# Editing a nanobody against a DUF1904 protein

The target is a DUF1904 domain-containing protein from Pseudobdellovibrionaceae.

Target sequence: MPHIRIRSLSDSAVQDLSASLPTELAKILNTPEDNFTIEKIATTFYRHGKSLPDGEGDPMIEFLWFDRGSEIRDAAAKKVTDLVRQHTTSEYIAVVFANLPPDHYYENGVKF

Starting nanobody: EVQLVESGGGLVQAGGSLRLSCVASGIKLRGYEVAWYRQPPGNERDWVATITSRYTGEADSVKGRFTVSRDNAKNTLYLQMNSLEPEDTATYYCWDNIRQIWGQGTLVTVSS

Co-folded model of the target and the binder:
Amino acid sequence: MPHIRIRSLSDSAVQDLSASLPTELAKILNTPEDNFTIEKIATTFYRHGKSLPDGEGDPMIEFLWFDRGSEIRDAAAKKVTDLVRQHTTSEYIAVVFANLPPDHYYENGVKF
Amino acid sequence: EVQLVESGGGLVQAGGSLRLSCVASGIKLRGYEVAWYRQPPGNERDWVATITSRYTGEADSVKGRFTVSRDNAKNTLYLQMNSLEPEDTATYYCWDNIRQIWGQGTLVTVSS
Repeated sequence: MPHIRIRSLSDSAVQDLSASLPTELAKILNTPEDNFTIEKIATTFYRHGKSLPDGEGDPMIEFLWFDRGSEIRDAAAKKVTDLVRQHTTSEYIAVVFANLPPDHYYENGVKF
Repeated sequence: EVQLVESGGGLVQAGGSLRLSCVASGIKLRGYEVAWYRQPPGNERDWVATITSRYTGEADSVKGRFTVSRDNAKNTLYLQMNSLEPEDTATYYCWDNIRQIWGQGTLVTVSS
């Protein structure tokens, strides 16, 4: 972990990002590249009674992770934004960090 | 409370090997993201290697020479350092990346 959830980008954009995000973020987090898990969440957004099909809303990238302090978070947010911008024409890219308490995380039934 | 205690530092000739230990108390090391950093004299701390529940990673400067490992029964993290060079001279620290806790450090001096 970290686990990265990506909304409102195409399958091909997420595939490309799955190659670049671990490489670049590992340098910032000082963690192995294989530690990152990336998923695409197919999402339809709704605004004022209209739907935005999957891939057509503003990109939203969500980290589920253990907190590493604001310096690392800010650097990660900037790097993610820079990389995602190469795959969208949207003016807005949201990067969100959801911090887990370490004792709320289990692997194979074993608490961290 | 969590404590990390490093040991195994000392004086070694260039080309030699040394094994550092980091003993944890107050937590089980299994499943945790724990790293080695080093601080050369008069310089900042540099990342050396990280071990997670599933993966390891090393800085480019030590890749192929240093190996991080864990012994869950002894609650101990290891750094095996081979082919040591004078540039590896530093105080080596164990770091819990999740709880942001440093050990006290162990000095490694590599003579030419």

Numbering is sequential along each chain, without an antibody scheme. The site consists mostly of target loops, including N30 to N35, F66 to R68, and residues between P102 and F112. Everything said here about structures and binding outcomes is computed rather than measured.

Initially, binder E33 in CDR1 pairs with target R68, CDR2 lies against target P32, and I98 in CDR3 meets target F66 and P102. Each candidate is made from, and compared with, the reference: the best design so far.

## S53R and I98A

Together, S53R in CDR2 and I98A in CDR3 are predicted to be very harmful. In the reference, the serine hydrogen-bonds to target E107 and touches F112, while the isoleucine covers target F66 and P102. The candidate cannot be placed reliably, so contacts cannot show which edit is responsible.

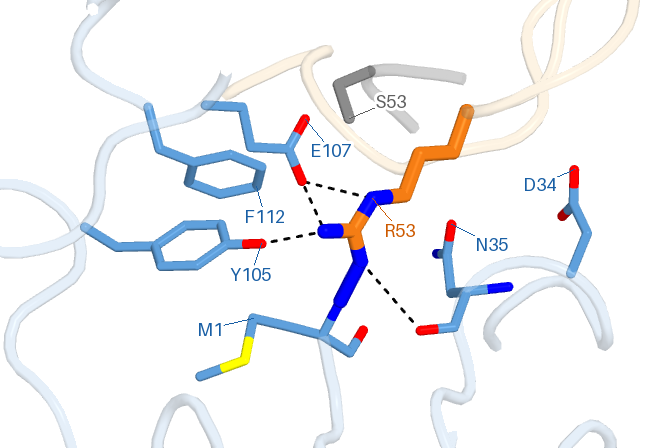
S53R near target E107 and F112, with the old side chain gray, the new one orange and target residues blue. These views use one predicted model apiece and draw its polar contacts as dashes; some don't hold up in repeat predictions, and the text doesn't count them.

## E33S and T50Y

With E33S in CDR1 and T50Y in CDR2, computed binding goes down sharply. The glutamate forms a salt bridge with target R68 and hydrogen bonds with T31 and N35; the threonine bonds to the target's N30 backbone. No dependable pose emerges, leaving lost charge and added bulk as possible causes.

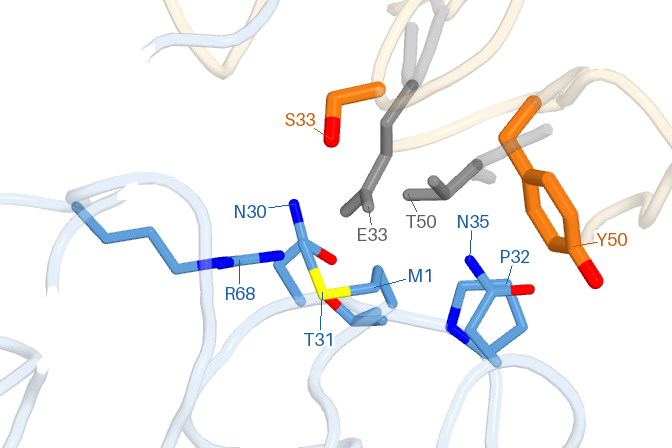
E33S and T50Y near target N30, T31, N35 and R68.

## Y32R and T52V

Combining Y32R in CDR1 with T52V in CDR2 comes out ahead in the prediction. Position 32 still touches target F112, and position 52 still meets target P32 and N35. Binder I98 gains contact with target F112, and binder Q100 bonds to the target's D67 backbone, although binder S53 loses its contacts and Y55 leaves target N35. Valine may suit the nonpolar proline ring, but neither edit is isolated. Both enter the reference.

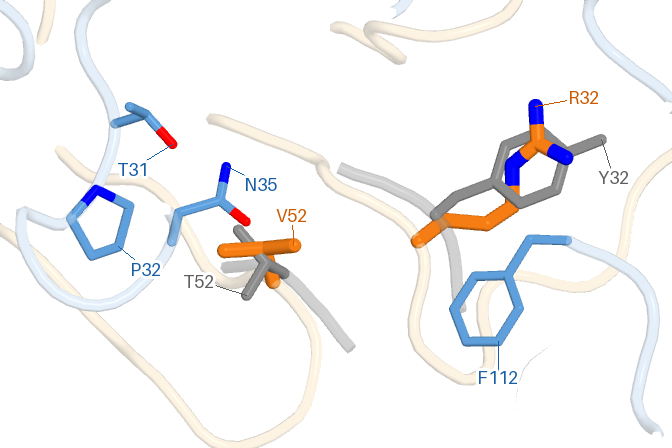
T52V and Y32R with target P32, N35 and F112.

## N97Q

The modelled interface improves with N97Q in CDR3. Asparagine only grazes target F66 and R68, whereas glutamine hydrogen-bonds to the backbone of F66 and D67 and rests against R68. Its extra methylene probably brings the amide within reach. Binder R99 also gains contact with target P102, and the edit is kept.

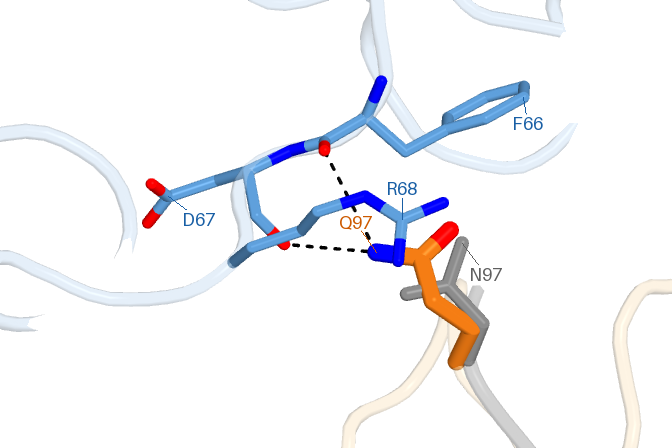
N97Q beside target F66, D67 and R68.

## E33R

E33R is computed to be strongly unfavorable. It puts a positive side chain where glutamate pairs with target R68. Repulsion is a reasonable inference, though the pose is too uncertain to reveal new contacts.

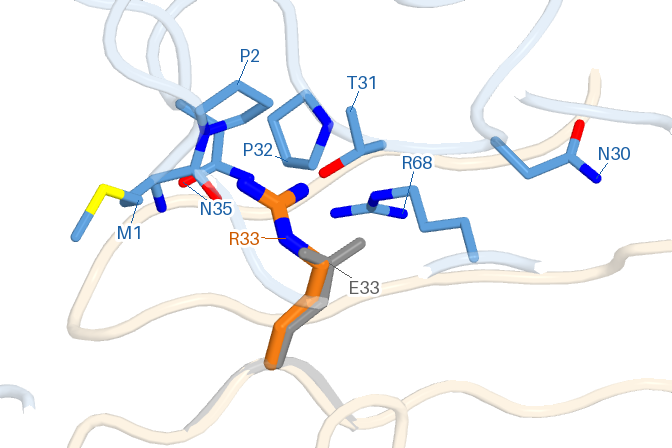
E33R laid onto the earlier design's pose, near target T31, N35 and R68.

## T50P

T50P comes out far behind in the prediction. Threonine bonds to the target's N30 backbone and nestles against T31 and P32; proline, which cannot donate a hydrogen bond, makes no consistent contact. The pose shifts, and despite some new contacts, binder E33 loses its bond to target N35 and binder W47 leaves target N30.

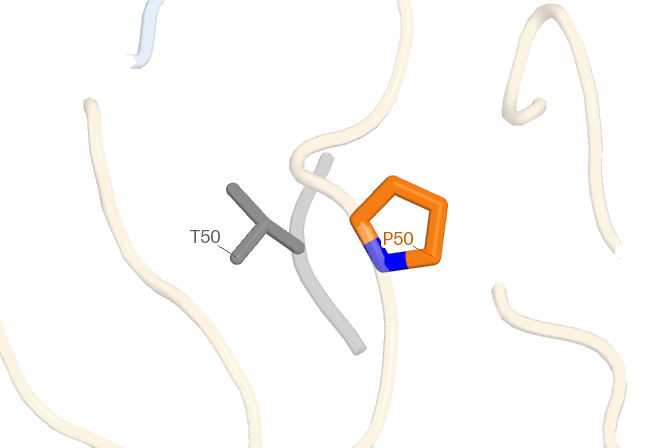
T50P with the old binder laid onto the new pose and no target residue close enough to draw.

## I98A

On its own, I98A is predicted to be helpful and joins the reference. Alanine keeps contact with target F66 and exchanges P102 for F112. Binder R99 takes over from binder R32 in bonding to the target's F112 backbone. A smaller side chain may let CDR3 settle better. This casts suspicion on S53R in the earlier pair, although the background differs.

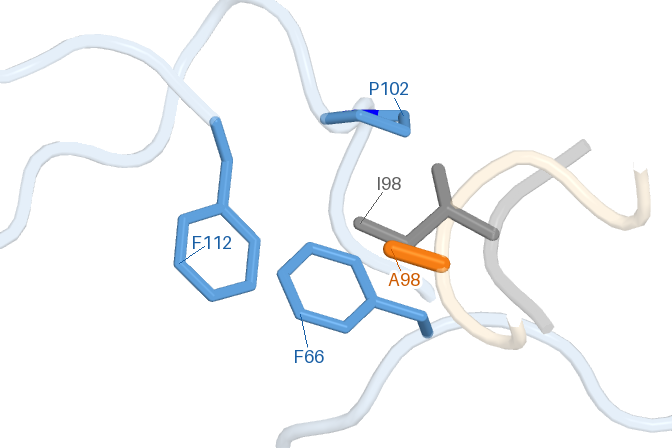
I98A among target F66, P102 and F112.

## Y55S and G57A

Computed binding goes up with Y55S and G57A in CDR2. Serine keeps tyrosine's contact with target P32 and hydrogen-bonds to D34, which the ring only leans on. Alanine's methyl meets target T31 and P32, where glycine offers almost nothing. Either gain might outweigh the lost bond between binder W47 and the target's N30 backbone. Both edits are carried forward.

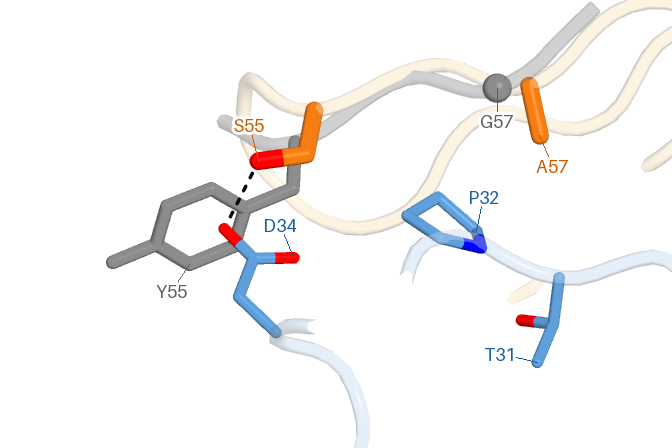
Y55S and G57A beside target T31, P32 and D34.

## S55T and Q97Y

The modelled interface deteriorates with S55T and Q97Y. Threonine preserves the bond to target D34. Tyrosine still lies against target R68 but gives up glutamine's hydrogen bonds to that residue and to the F66 and D67 backbone, making Q97Y the likelier cause.

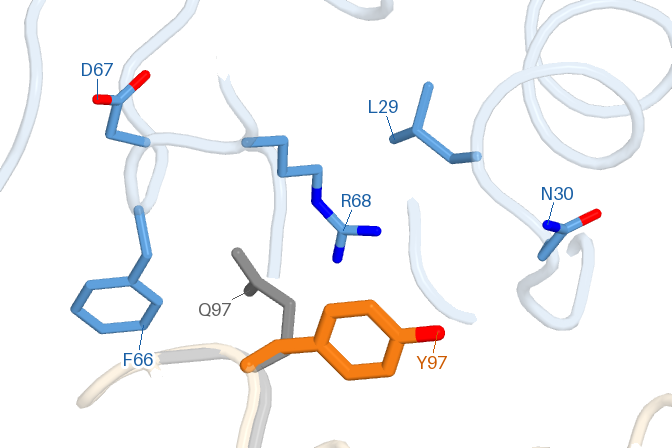
Q97Y near target F66, D67 and R68.

## E33H

E33H is predicted to be very harmful. Histidine merely brushes target T31, N35, R68 and their neighbors, replacing neither the salt bridge nor the hydrogen bonds. Binder T50 also loses contact with target P32. A mostly neutral ring seems a poor substitute for a carboxylate here.

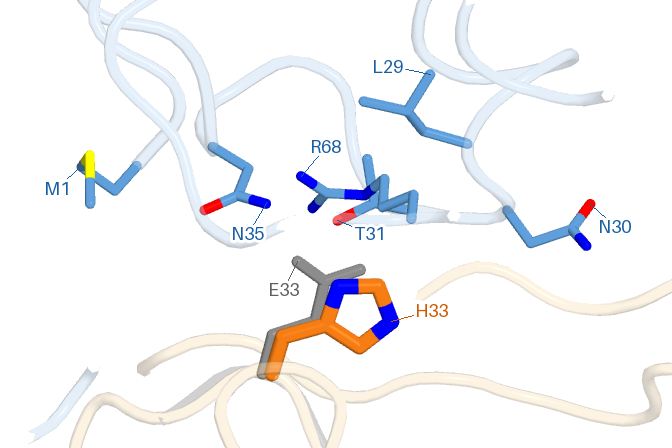
E33H among target L29, N30, T31, N35 and R68.

## E33S

With E33S alone, computed binding goes down steeply. Of glutamate's three target partners, only T31 remains, in faint contact. Serine apparently lacks both the reach and the charge, so this edit could suffice to explain the earlier result with T50Y.

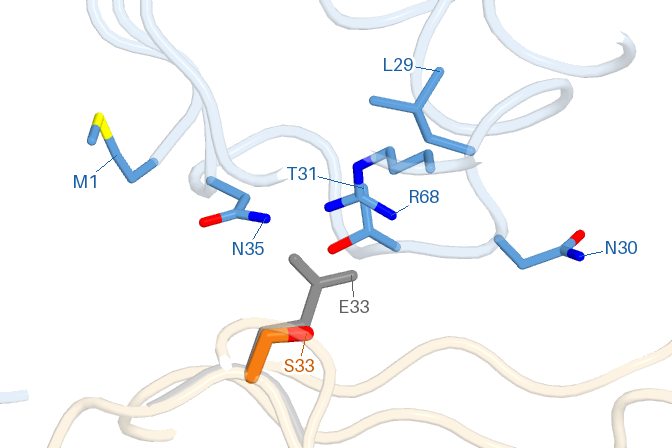
E33S with target T31, N35 and R68.

## V52W and S55I

The pair V52W and S55I is computed to be highly unfavorable. Tryptophan keeps valine's contacts, touches target D34 and bonds to N35. Isoleucine, however, cannot keep serine's bond to target D34, and binder A57 loses target T31. Crowding or the missing hydroxyl may matter, but the contacts do not clearly explain so large a drop.

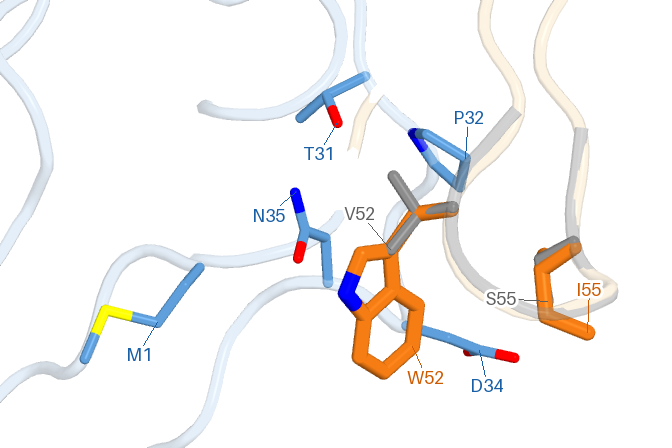
V52W and S55I near target P32, D34 and N35.

## R32V and Q97Y

The candidate carrying R32V and Q97Y comes out far behind in the prediction. Valine still touches target F112. Tyrosine trades glutamine's hydrogen bonds for one to the target's N30 backbone, and binder R99 loses a salt bridge with target D103. Both Q97Y candidates sacrifice the same glutamine bonds, though neither isolates that edit.

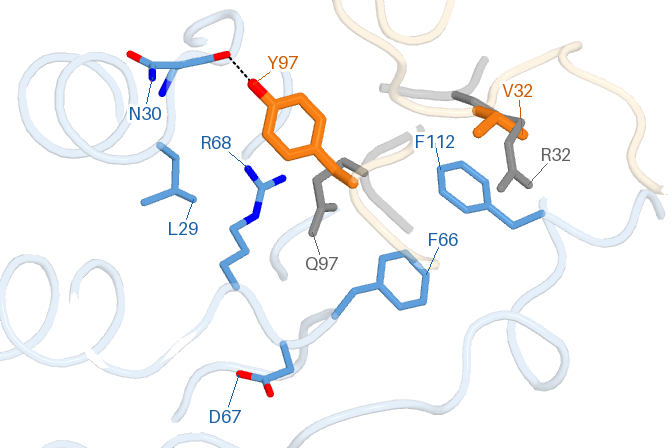
Q97Y and R32V with target N30, F66, D67, R68 and F112.

## A98V and R99P

With A98V and R99P in CDR3, the modelled interface deteriorates greatly. Valine keeps target F66 but exchanges F112 for P102. Proline forfeits arginine's contact with target P102, its salt bridge with D103 and its bond to the F112 backbone. Binder Q97 also loses its bond to target R68, perhaps because the loop is distorted.

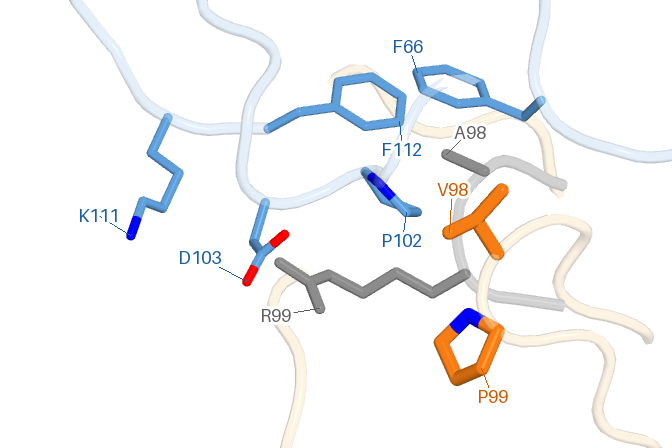
A98V and R99P near target F66, P102, D103 and F112.

## T50V and S55D

T50V with S55D is predicted to be strongly harmful. Valine resembles threonine in shape but lacks the hydroxyl, losing the target's N30 backbone bond and retaining only P32. Aspartate replaces serine's bond to target D34 with a nearby like charge. Either change could account for the drop.

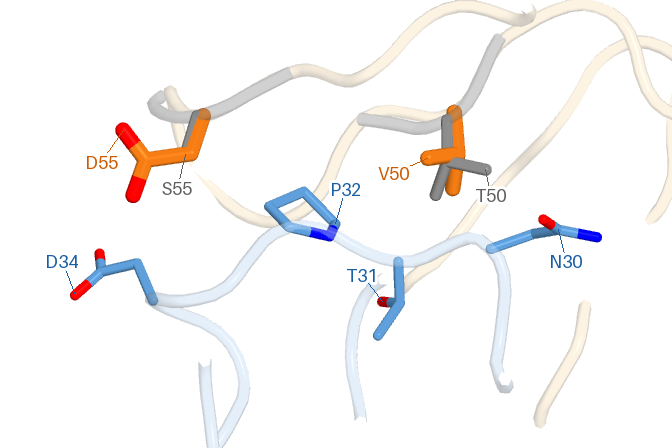
T50V and S55D beside target N30, T31, P32 and D34.

## E33D and V52L

Computed binding goes down a long way with E33D and V52L. There is no trustworthy pose to inspect. Aspartate keeps the charge but may fall short of target T31, N35 and R68, while leucine may fit less well than valine against target P32.

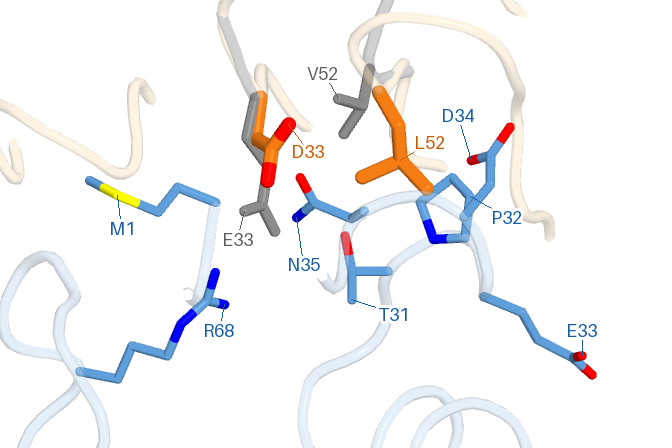
Binder edits E33D and V52L laid onto the earlier design's pose, near target T31, P32, N35 and R68.

## T50I

T50I is computed to be very unfavorable. Isoleucine only skims target N30, T31 and P32, without threonine's backbone bond. Hydrogen bonds from binder E33 to target T31 and from binder Q97 to target F66 also disappear, suggesting that the larger, nonpolar side chain unsettles the wider interface.

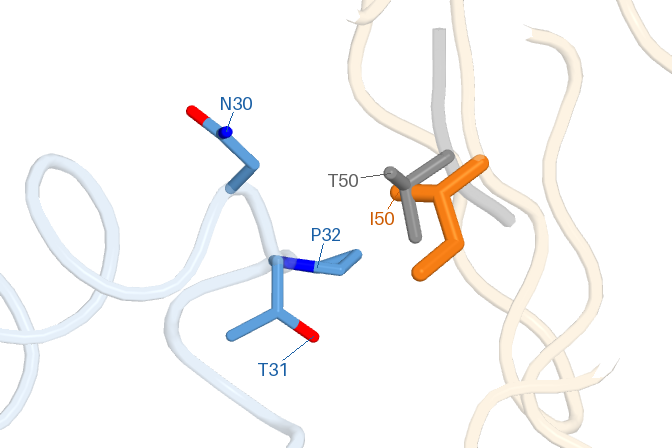
T50I beside target N30, T31 and P32.

## The resulting design

The best design carries Y32R, T52V, Y55S, G57A, N97Q and I98A. It comes out far ahead of the start in the prediction, with a confidently modelled interface.

Final sequence: EVQLVESGGGLVQAGGSLRLSCVASGIKLRGREVAWYRQPPGNERDWVATIVSRSTAEADSVKGRFTVSRDNAKNTLYLQMNSLEPEDTATYYCWDQARQIWGQGTLVTVSS

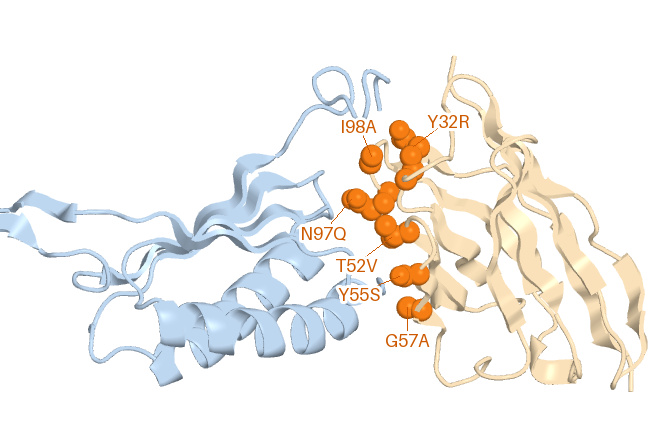
The final complex, with the target pale blue, the binder pale orange and side chains that differ from the start as orange spheres.

## What this target wants from a binder

The predictions favor two polar anchors on the binder: glutamate at 33, reaching target T31, N35 and R68, and threonine at 50, bonding to the target's N30 backbone. Every candidate replacing either fares much worse.

Around target P32, they favor compact CDR2 side chains: valine at 52, alanine at 57, and serine at 55 for a hydrogen bond to target D34. These choices, like arginine at 32 against target F112, rest on paired edits.

In CDR3, single edits support glutamine at 97, whose amide reaches the target's F66 and D67 backbone, and a small alanine at 98 against target F66 and F112. Arginine at 99 complements target D103.

With less certainty, because the edits come in pairs, the predictions discourage bulk at 52, arginine at 53, an acidic or purely nonpolar residue at 55, tyrosine at 97 and proline at 99.